# Mutating a nanobody against the molybdopterin synthase sulfur carrier subunit

The target was the molybdopterin synthase sulfur carrier subunit from Bacilli.

Target sequence: MIRVLLFAHLKEQFNRQELIFPHQEITVRQLREELEKNYSLSSVSSIMIAVNEEFATDEEIIREGDVVALIPPVSGG

Starting nanobody, numbered sequentially rather than by an antibody scheme: QVQLQESGGGLVQPGGSLRLSCAASGFTSDHVTLSWVRQAPGEGREWVSAILVELGIKYYADSVKGRFTIARDNVKNTLYLLMDSLKSDDTAVYYCARSNSWNIFSPPEPIWGQGTQVTVSS

This is the structural model for those sequences.
């Protein structure tokens, strides 16, 4: 299982703090594809993805036990 | 008002190390990104590292990954860039920048410091 943490308006959009994906490992690119396809997340290309507190490229591999964060490009003002 | 003041630049031999500091105060927003951005003569700006203050999530450009470390001292409100294994290609003016946004790849209207010169020369 891969845990994906939600922040800002994504928490309200999904009414939860996290999503759970039934994978042992996937790439960041594959995660973006699943978010767009299976969760209807239309702005997936503008969302930054961090793995274990560091921003990740689309080619990086996410494994079970990794902490993934979806960081929307929110503005403070 | 937010104020940014860089220090720690200088002349260093290839393979050497430097620590840049940026005093950063006056945060008034919940979504703040602090960045180190460099500009070599005749080049565009390159975002070399950034941190989301509230989340502690860090970014490094491929050109510096493994050699540079971004860190923040919350007590002193100071942002650091620890630079190791310096190369001549690292020669640039290094700026500290702040944005009221979590968008590190295209931050809107950043506030810039004055810059500090780093020169790596054999």
């Amino acid at each position: 299982m891969i845990r994906v943490l939600l922040f800002a308006h994504l928490k309200e959009q999904f009414n939860r703090q996290e999503l759970i994906f039934p994978h042992q490992e996937i790439t960041v690119r594959q995660l973006r594809e699943e978010l767009e396809k299976n969760y209807s997340l239309s702005s997936v290309s503008s969302i930054m993805i961090a793995v274990n507190e560091e921003f990740a490229t689309d080619e990086e591999i996410i494994r079970e036990g990794d902490v993934v964060a979806l960081i929307p490009p929110v503005s403070g003002g | 008002q937010v104020q940014l003041q860089e220090s720690g630049g200088g002349l260093v031999q290839p393979g050497g190390s430097l620590r840049l500091s940026c005093a950063a105060s006056g945060f008034t927003s919940d979504h703040v990104t602090l960045s180190w951005v460099r500009q070599a003569p005749g080049e565009g700006r390159e975002w070399v590292s950034a941190i989301l203050v509230e989340l502690g999530i860090k970014y490094y450009a491929d050109s510096v990954k493994g050699r540079f470390t971004i860190a923040r001292d919350n007590v002193k409100n100071t942002l650091y860039l620890l630079m190791d294994s310096l190369k001549s290609d690292d020669t640039a003016v290094y700026y500290c920048a702040r944005s009221n946004s979590w968008n590190i790849f295209s931050p809107p209207e950043p506030i810039w410091g004055q810059g500090t010169q780093v020169t790596v020369s054999s």

All structures, and every judgment of whether binding rose, fell or held steady, were computed rather than measured.

## Mutant 1: H31→Y/L55→I

Binder H31, in CDR1, lay against target V74 and G76, while L55, in CDR2, touched target F7. For predicted binding, the pair was beneficial, and this mutant became the reference.

Y31 rested on target V74 and S75, I55 stayed on target F7, and binder S29 gained contact with target G76. Tyrosine's larger ring may cover the target's C-terminal tail better, although either mutation could have been responsible.

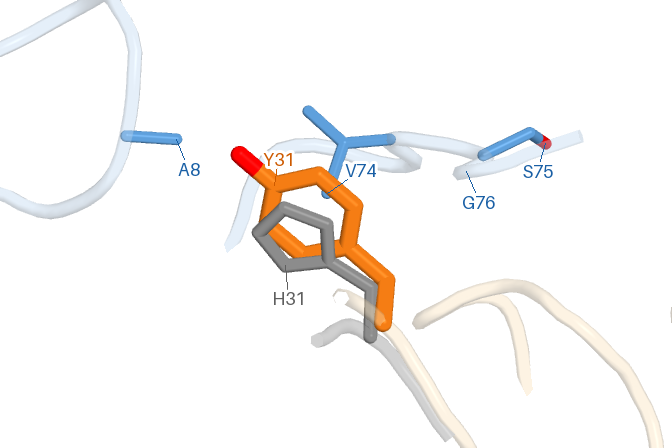
H31→Y near target V74, S75 and G76, with the old side chain gray, the new one orange and target residues blue. Each close-up shows one of several predicted models, with close polar atoms joined by dashes; only those that persist from model to model count as bonds in the text.

## Mutant 2: Y31→W/L52→I

Binder Y31 touched target V74 and S75, and L52, in CDR2, touched target F55 and I71. The mutant's predicted affinity decreased, so the reference stood.

No reliable binding arrangement emerged, leaving no new contacts to inspect. Tryptophan may have been too bulky, or isoleucine's branch near the backbone may have fitted poorly.

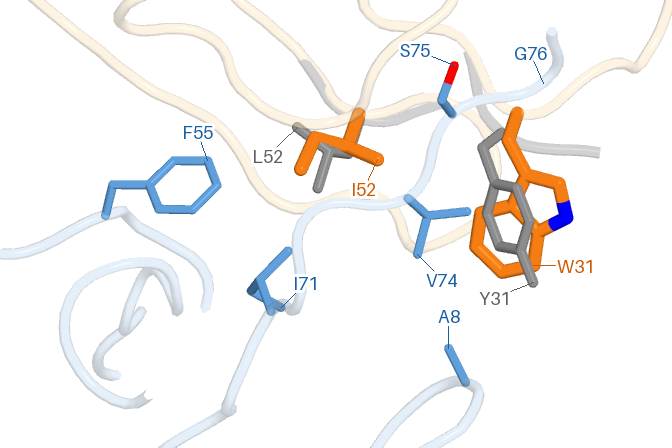
Y31→W/L52→I near target F55, I71, V74 and S75.

## Mutant 3: D30→K/P110→V

Neither binder D30, in CDR1, nor P110, in CDR3, touched the target consistently. Carrying both mutations, the binder was predicted to attach more firmly, and it became the reference.

K30 grazed target G76 and G77, V110 made no lasting contact, and binder S29 traded packing against target G76 for a hydrogen bond to its backbone. A positive charge may suit the target's C-terminal carboxylate better than a negative one, but lysine was not tested alone.

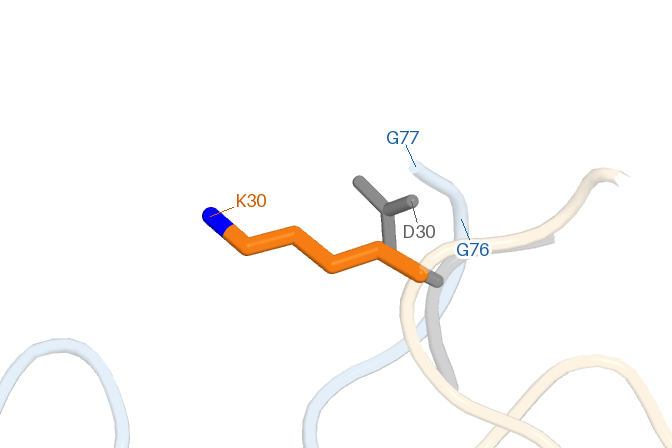
D30→K beside target G76 and G77.

## Mutant 4: I57→W/K58→L

In CDR2, binder I57 nestled among target A50, E53, E54, F55 and I71, while K58 hydrogen-bonded backbone to backbone with target E53 and F55. Swapped into the reference, the pair severely impaired predicted binding and was dropped.

The binder could not be placed with confidence. Tryptophan plausibly overfilled the site, and leucine removed a positive charge near the target's glutamates.

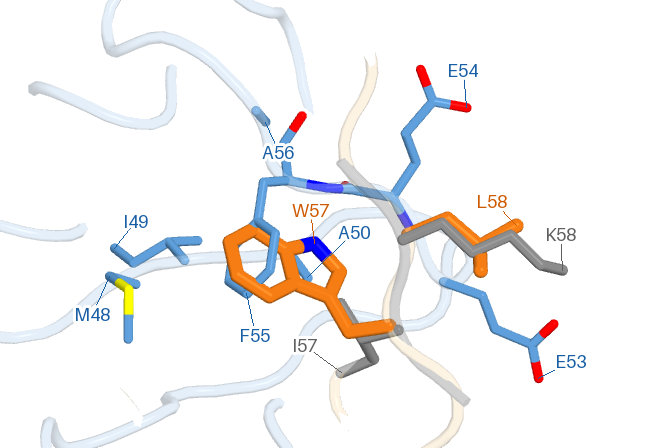
I57→W/K58→L laid onto the reference pose, near target A50, E53, E54 and F55.

## Mutant 5: S101→L/W102→F

In CDR3, binder S101 touched target S75, while W102 lay against target I71 and V74 and bonded to the latter through its backbone. The binding outlook was strongly negative, and the reference stayed.

The complex had no dependable structure. Phenylalanine may cover the hydrophobic patch less fully than tryptophan, and leucine may crowd the target's tail.

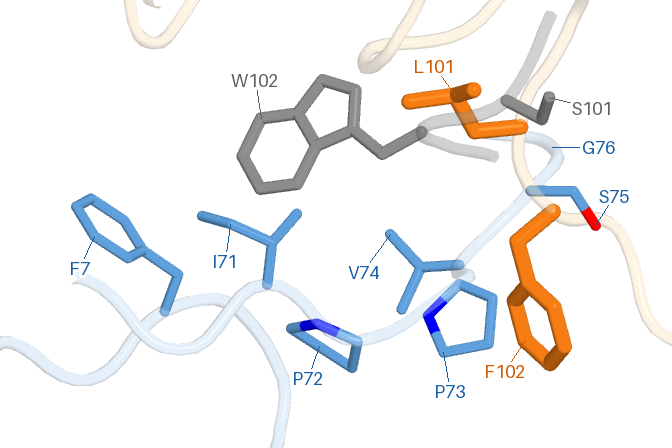
S101→L/W102→F laid onto the reference pose, near target I71, V74 and S75.

## Mutant 6: Y31→I/L52→F/S101→T/F105→Y

Binder Y31 and S101 lined the target's tail, L52 met target F55, and F105, in CDR3, met target M48. For modelled binding, the combination was very harmful and was discarded.

With the binder's placement uncertain and all three CDRs altered, no single cause could be identified.

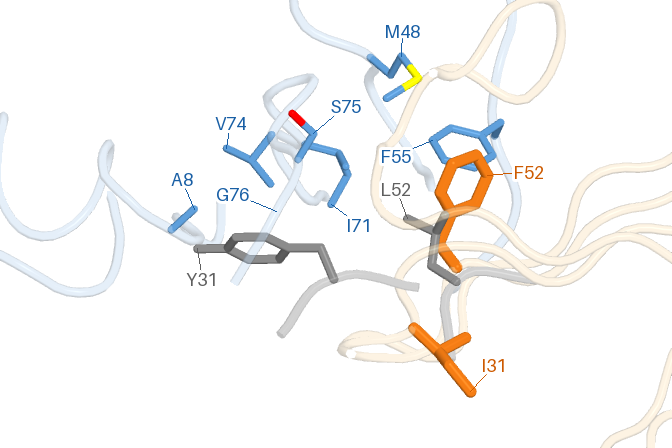
Y31→I/L52→F laid onto the reference pose, near target F55, I71, V74 and S75.

## Mutant 7: Y31→F/S101→T/N103→S/I104→F

Binder Y31 touched target V74 and S75; in CDR3, S101, N103 and I104 touched target S75, P73 and F55, respectively. Computed affinity decreased, and the reference was retained.

F31 and T101 still held the tail, but S103 left target P73 and only brushed M48. F104 spanned target M48 and F55. Binder F105 moved onto target F55, which binder L52 and I57 lost, while L52 and I55 gained target I71. The added ring may have disturbed CDR2's packing, though losing target P73 could also have mattered.

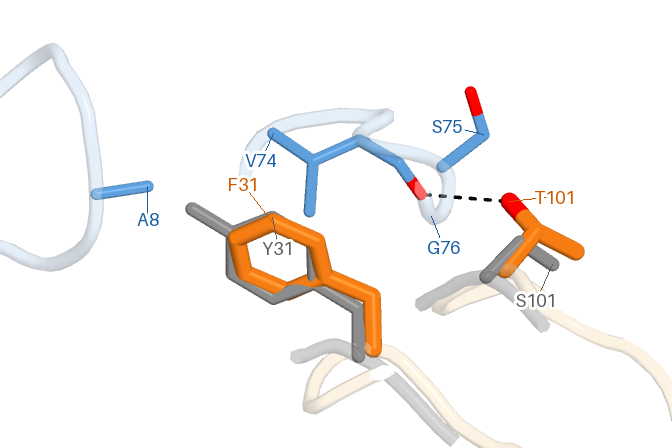
Y31→F/S101→T near target V74, S75 and G76.

## Mutant 8: N100→Y/N103→V

Binder N100, in CDR3, hydrogen-bonded backbone to backbone with target G76, and N103 leaned on target P73. With these mutations, the binder was expected to attach far less firmly, so neither was kept.

No convincing complex resulted. This stretch of loop may need polar side chains to hold its shape beside the tail.

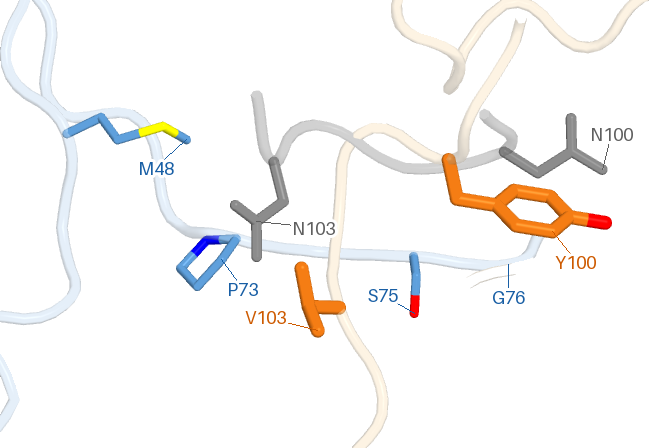
N100→Y/N103→V laid onto the reference pose, near target P73, S75 and G76.

## Mutant 9: L52→F/I57→F/S101→G/I104→P

Binder L52, I57 and I104 all converged on target F55, while S101 touched target S75. Introduced into the reference, the set greatly impaired predicted binding and was rejected.

The binding geometry was unresolved. Extra rings could have crowded CDR2, while flexible glycine and rigid proline could have reshaped CDR3.

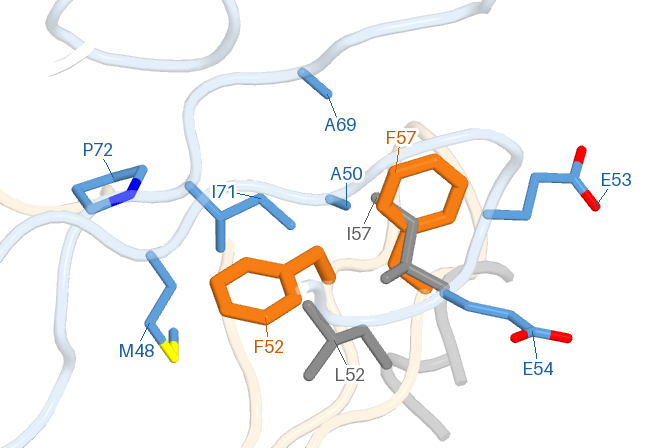
L52→F/I57→F near target M48, A50, E53 and I71.

## Mutant 10: S99→K/P107→T

Binder S99 and P107, both in CDR3, had no persistent contact with the target. The binding outlook was likely positive, and this mutant became the reference.

K99 still lacked a steady partner, and T107 only skimmed target S75. These contacts do not explain the gain; an effect on loop shape is one possibility.

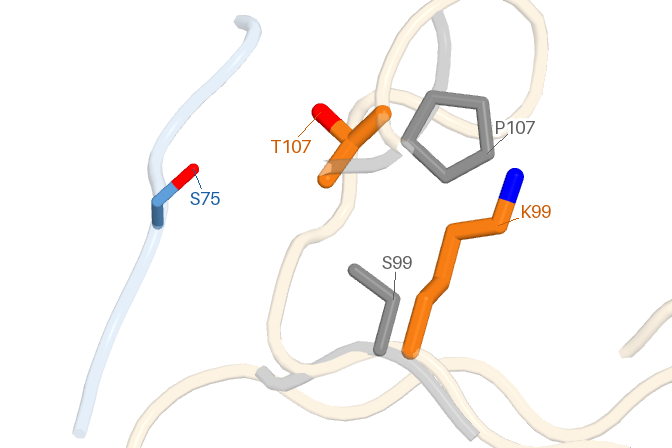
S99→K/P107→T with target S75.

## Mutant 11: I55→M/Y59→I

In CDR2, binder I55 rested on target F7, and Y59 on target F55. For predicted binding, the pair was very harmful and went no further.

No trustworthy pose was found. Flexible methionine may sit less snugly against an aromatic ring, and isoleucine lacks tyrosine's broad, flat face.

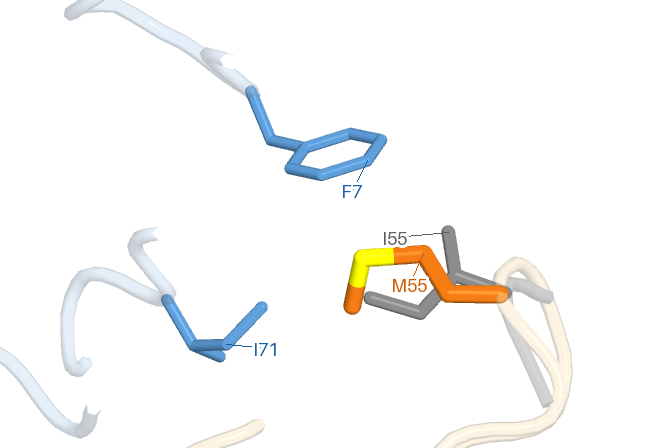
I55→M near target F7 and I71.

## Mutant 12: F105→P/P108→D

In CDR3, binder F105 touched target M48, whereas P108 had no regular partner. Modelled affinity fell sharply, leaving the reference in place.

Neither new residue engaged the target steadily. Binder Y31 gained target A8, but S101 lost its hydrogen bonds to target V74 and S75. Relocating a proline may have distorted the loop, with effects reaching beyond the mutated sites.

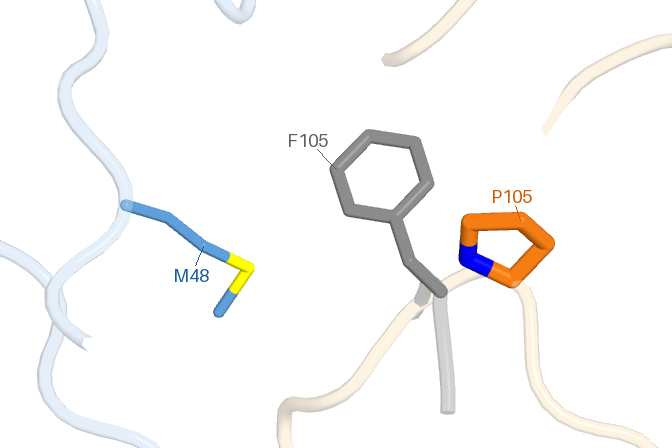
F105→P beside target M48.

## Mutant 13: S29→G/V32→I/N103→D/P108→D

In CDR1, binder S29 grazed target G76 and G77; in CDR3, N103 touched target P73. Binder V32 and P108 made no stable contact. Carrying all four mutations, the binder was predicted to attach more firmly and became the reference.

D103 kept target P73, while G29, I32 and D108 had no steady partners. Binder Y31 gained target G76, and I104 took over from F105 against target M48, suggesting that the loops had resettled. No mutation can be credited alone, but P108→D's presence here makes F105→P the likelier culprit in mutant 12.

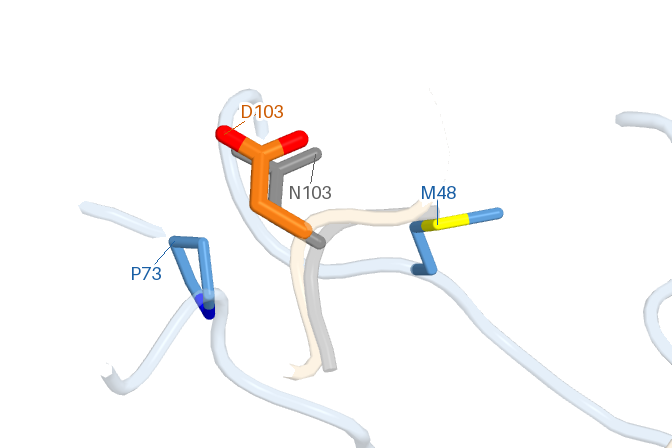
N103→D near target M48 and P73.

## Mutant 14: I55→T/N100→S

Binder I55 touched target F7, and N100's backbone hydrogen-bonded to target S75 and G76. Placed in the reference, the pair badly impaired computed binding and was dropped.

The binder's position was uncertain. Threonine may have weakened a hydrophobic contact, and serine, despite offering the same backbone groups, might not hold them in the same orientation.

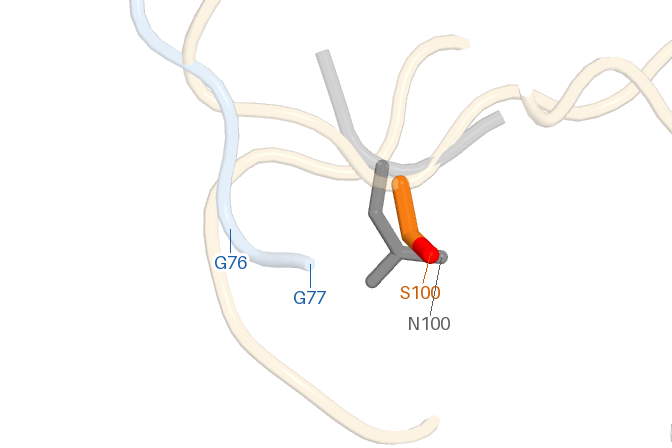
N100→S laid onto the reference pose, near target G76 and G77.

## Mutant 15: Y31→F/S101→Y/W102→M/E109→A

Binder Y31 and S101 held the target's tail, W102 bridged target F7, I71 and V74, and E109, in CDR3, had no consistent contact. The predicted effect on binding was strongly negative, so the reference stood.

No credible arrangement emerged. As in mutant 5, enlarging residue 101 while removing the tryptophan may have spoiled the fit along the tail.

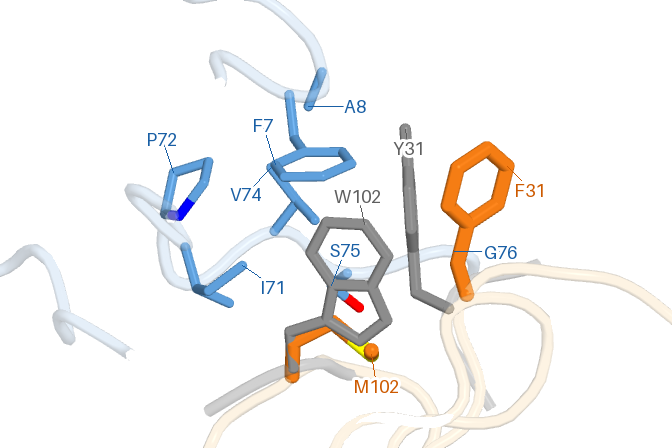
Y31→F/W102→M laid onto the reference pose, near target F7, I71, V74 and S75.

## Mutant 16: I57→A/F105→I

Binder I57 sat among target A50, E53, F55 and I71, while F105 now only brushed target M48. For modelled binding, the pair was very harmful and was set aside.

The complex could not be modelled reliably. Alanine probably left a gap at position 57, although F105 may also have supported its loop.

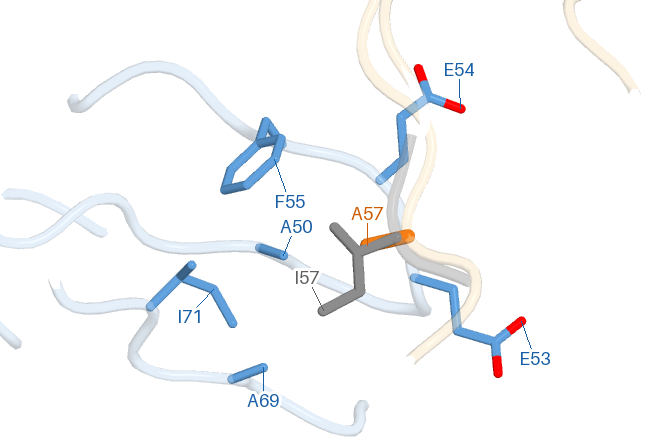
I57→A laid onto the reference pose, near target A50, E53, F55 and I71.

## Mutant 17: Y31→W/K58→W

Binder Y31 covered target V74 through G76, and K58's backbone paired with target E53 and F55. Predicted affinity dropped steeply, and neither mutation was kept.

There was no well-defined pose. Tryptophan might have crowded either site, and, as in mutant 4, a positive charge near the target's glutamates was lost.

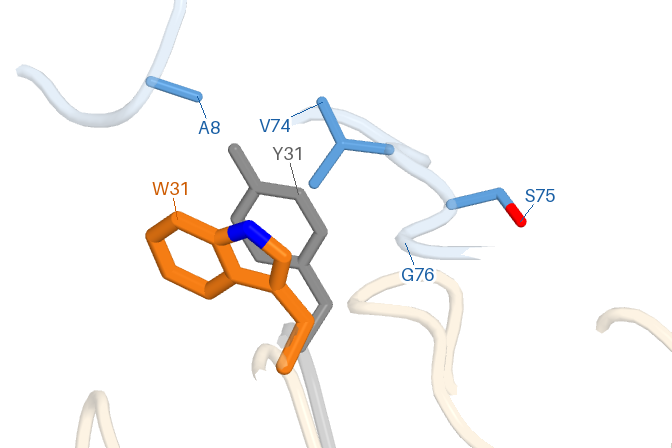
Y31→W laid onto the reference pose, near target V74, S75 and G76.

## Mutant 18: D103→E/E109→G

Binder D103 leaned on target P73, and E109 had no lasting contact. With this pair, the binder was expected to attach about as firmly, and the reference was unchanged.

E103 still touched target P73, and G109 found no steady partner. Glutamate preserved both charge and contact at position 103, which probably explains why it was tolerated.

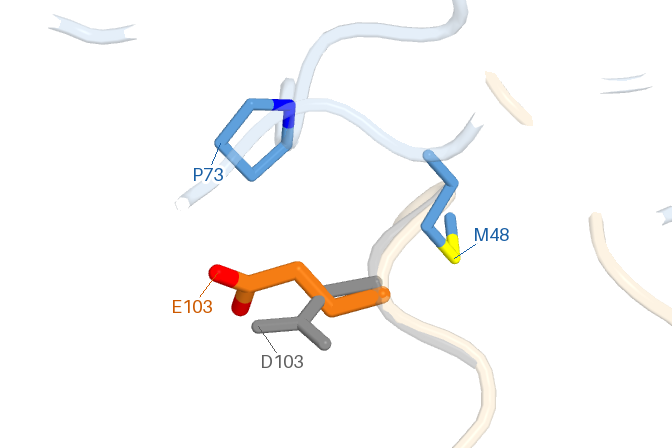
D103→E near target M48 and P73.

## The best design

Mutant 13 was best overall, carrying S29→G/D30→K/H31→Y/V32→I/L55→I/S99→K/N103→D/P107→T/P108→D/P110→V. Its predicted binding was far better than the starting nanobody's, though its interface was modelled with only moderate confidence.

Final sequence: QVQLQESGGGLVQPGGSLRLSCAASGFTGKYITLSWVRQAPGEGREWVSAILVEIGIKYYADSVKGRFTIARDNVKNTLYLLMDSLKSDDTAVYYCARKNSWDIFSTDEVIWGQGTQVTVSS

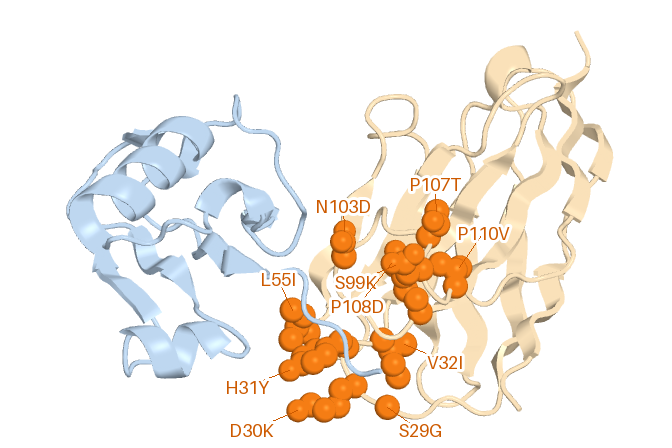
The final complex, with the target pale blue, the binder pale orange and side chains differing from the start as orange spheres.

## What this target wants

The predictions favored gripping both the hydrophobic surface around target F7, M48, F55 and I71 and the tail from P73 onward. Because mutations always came in groups, each position's preference is an inference.

On the hydrophobic surface, they favored medium-sized aliphatic side chains at binder L52, I55, I57 and I104, with aromatic Y59 alongside. Binder K58 paired backbones with target E53 and F55, and framework Y60 rested on target E54.

Along the tail, they favored tyrosine at binder position 31, asparagine at 100, a small serine at 101 and tryptophan at 102, with the last three supplying hydrogen bonds. Either acidic residue suited position 103.

The predictions argued against resizing binder I57, enlarging S101, replacing K58, N100 or W102, or putting tryptophan at 31 or proline at 104 or 105. They favored preserving that core while making modest substitutions at contact sites and varying the loop residues around them.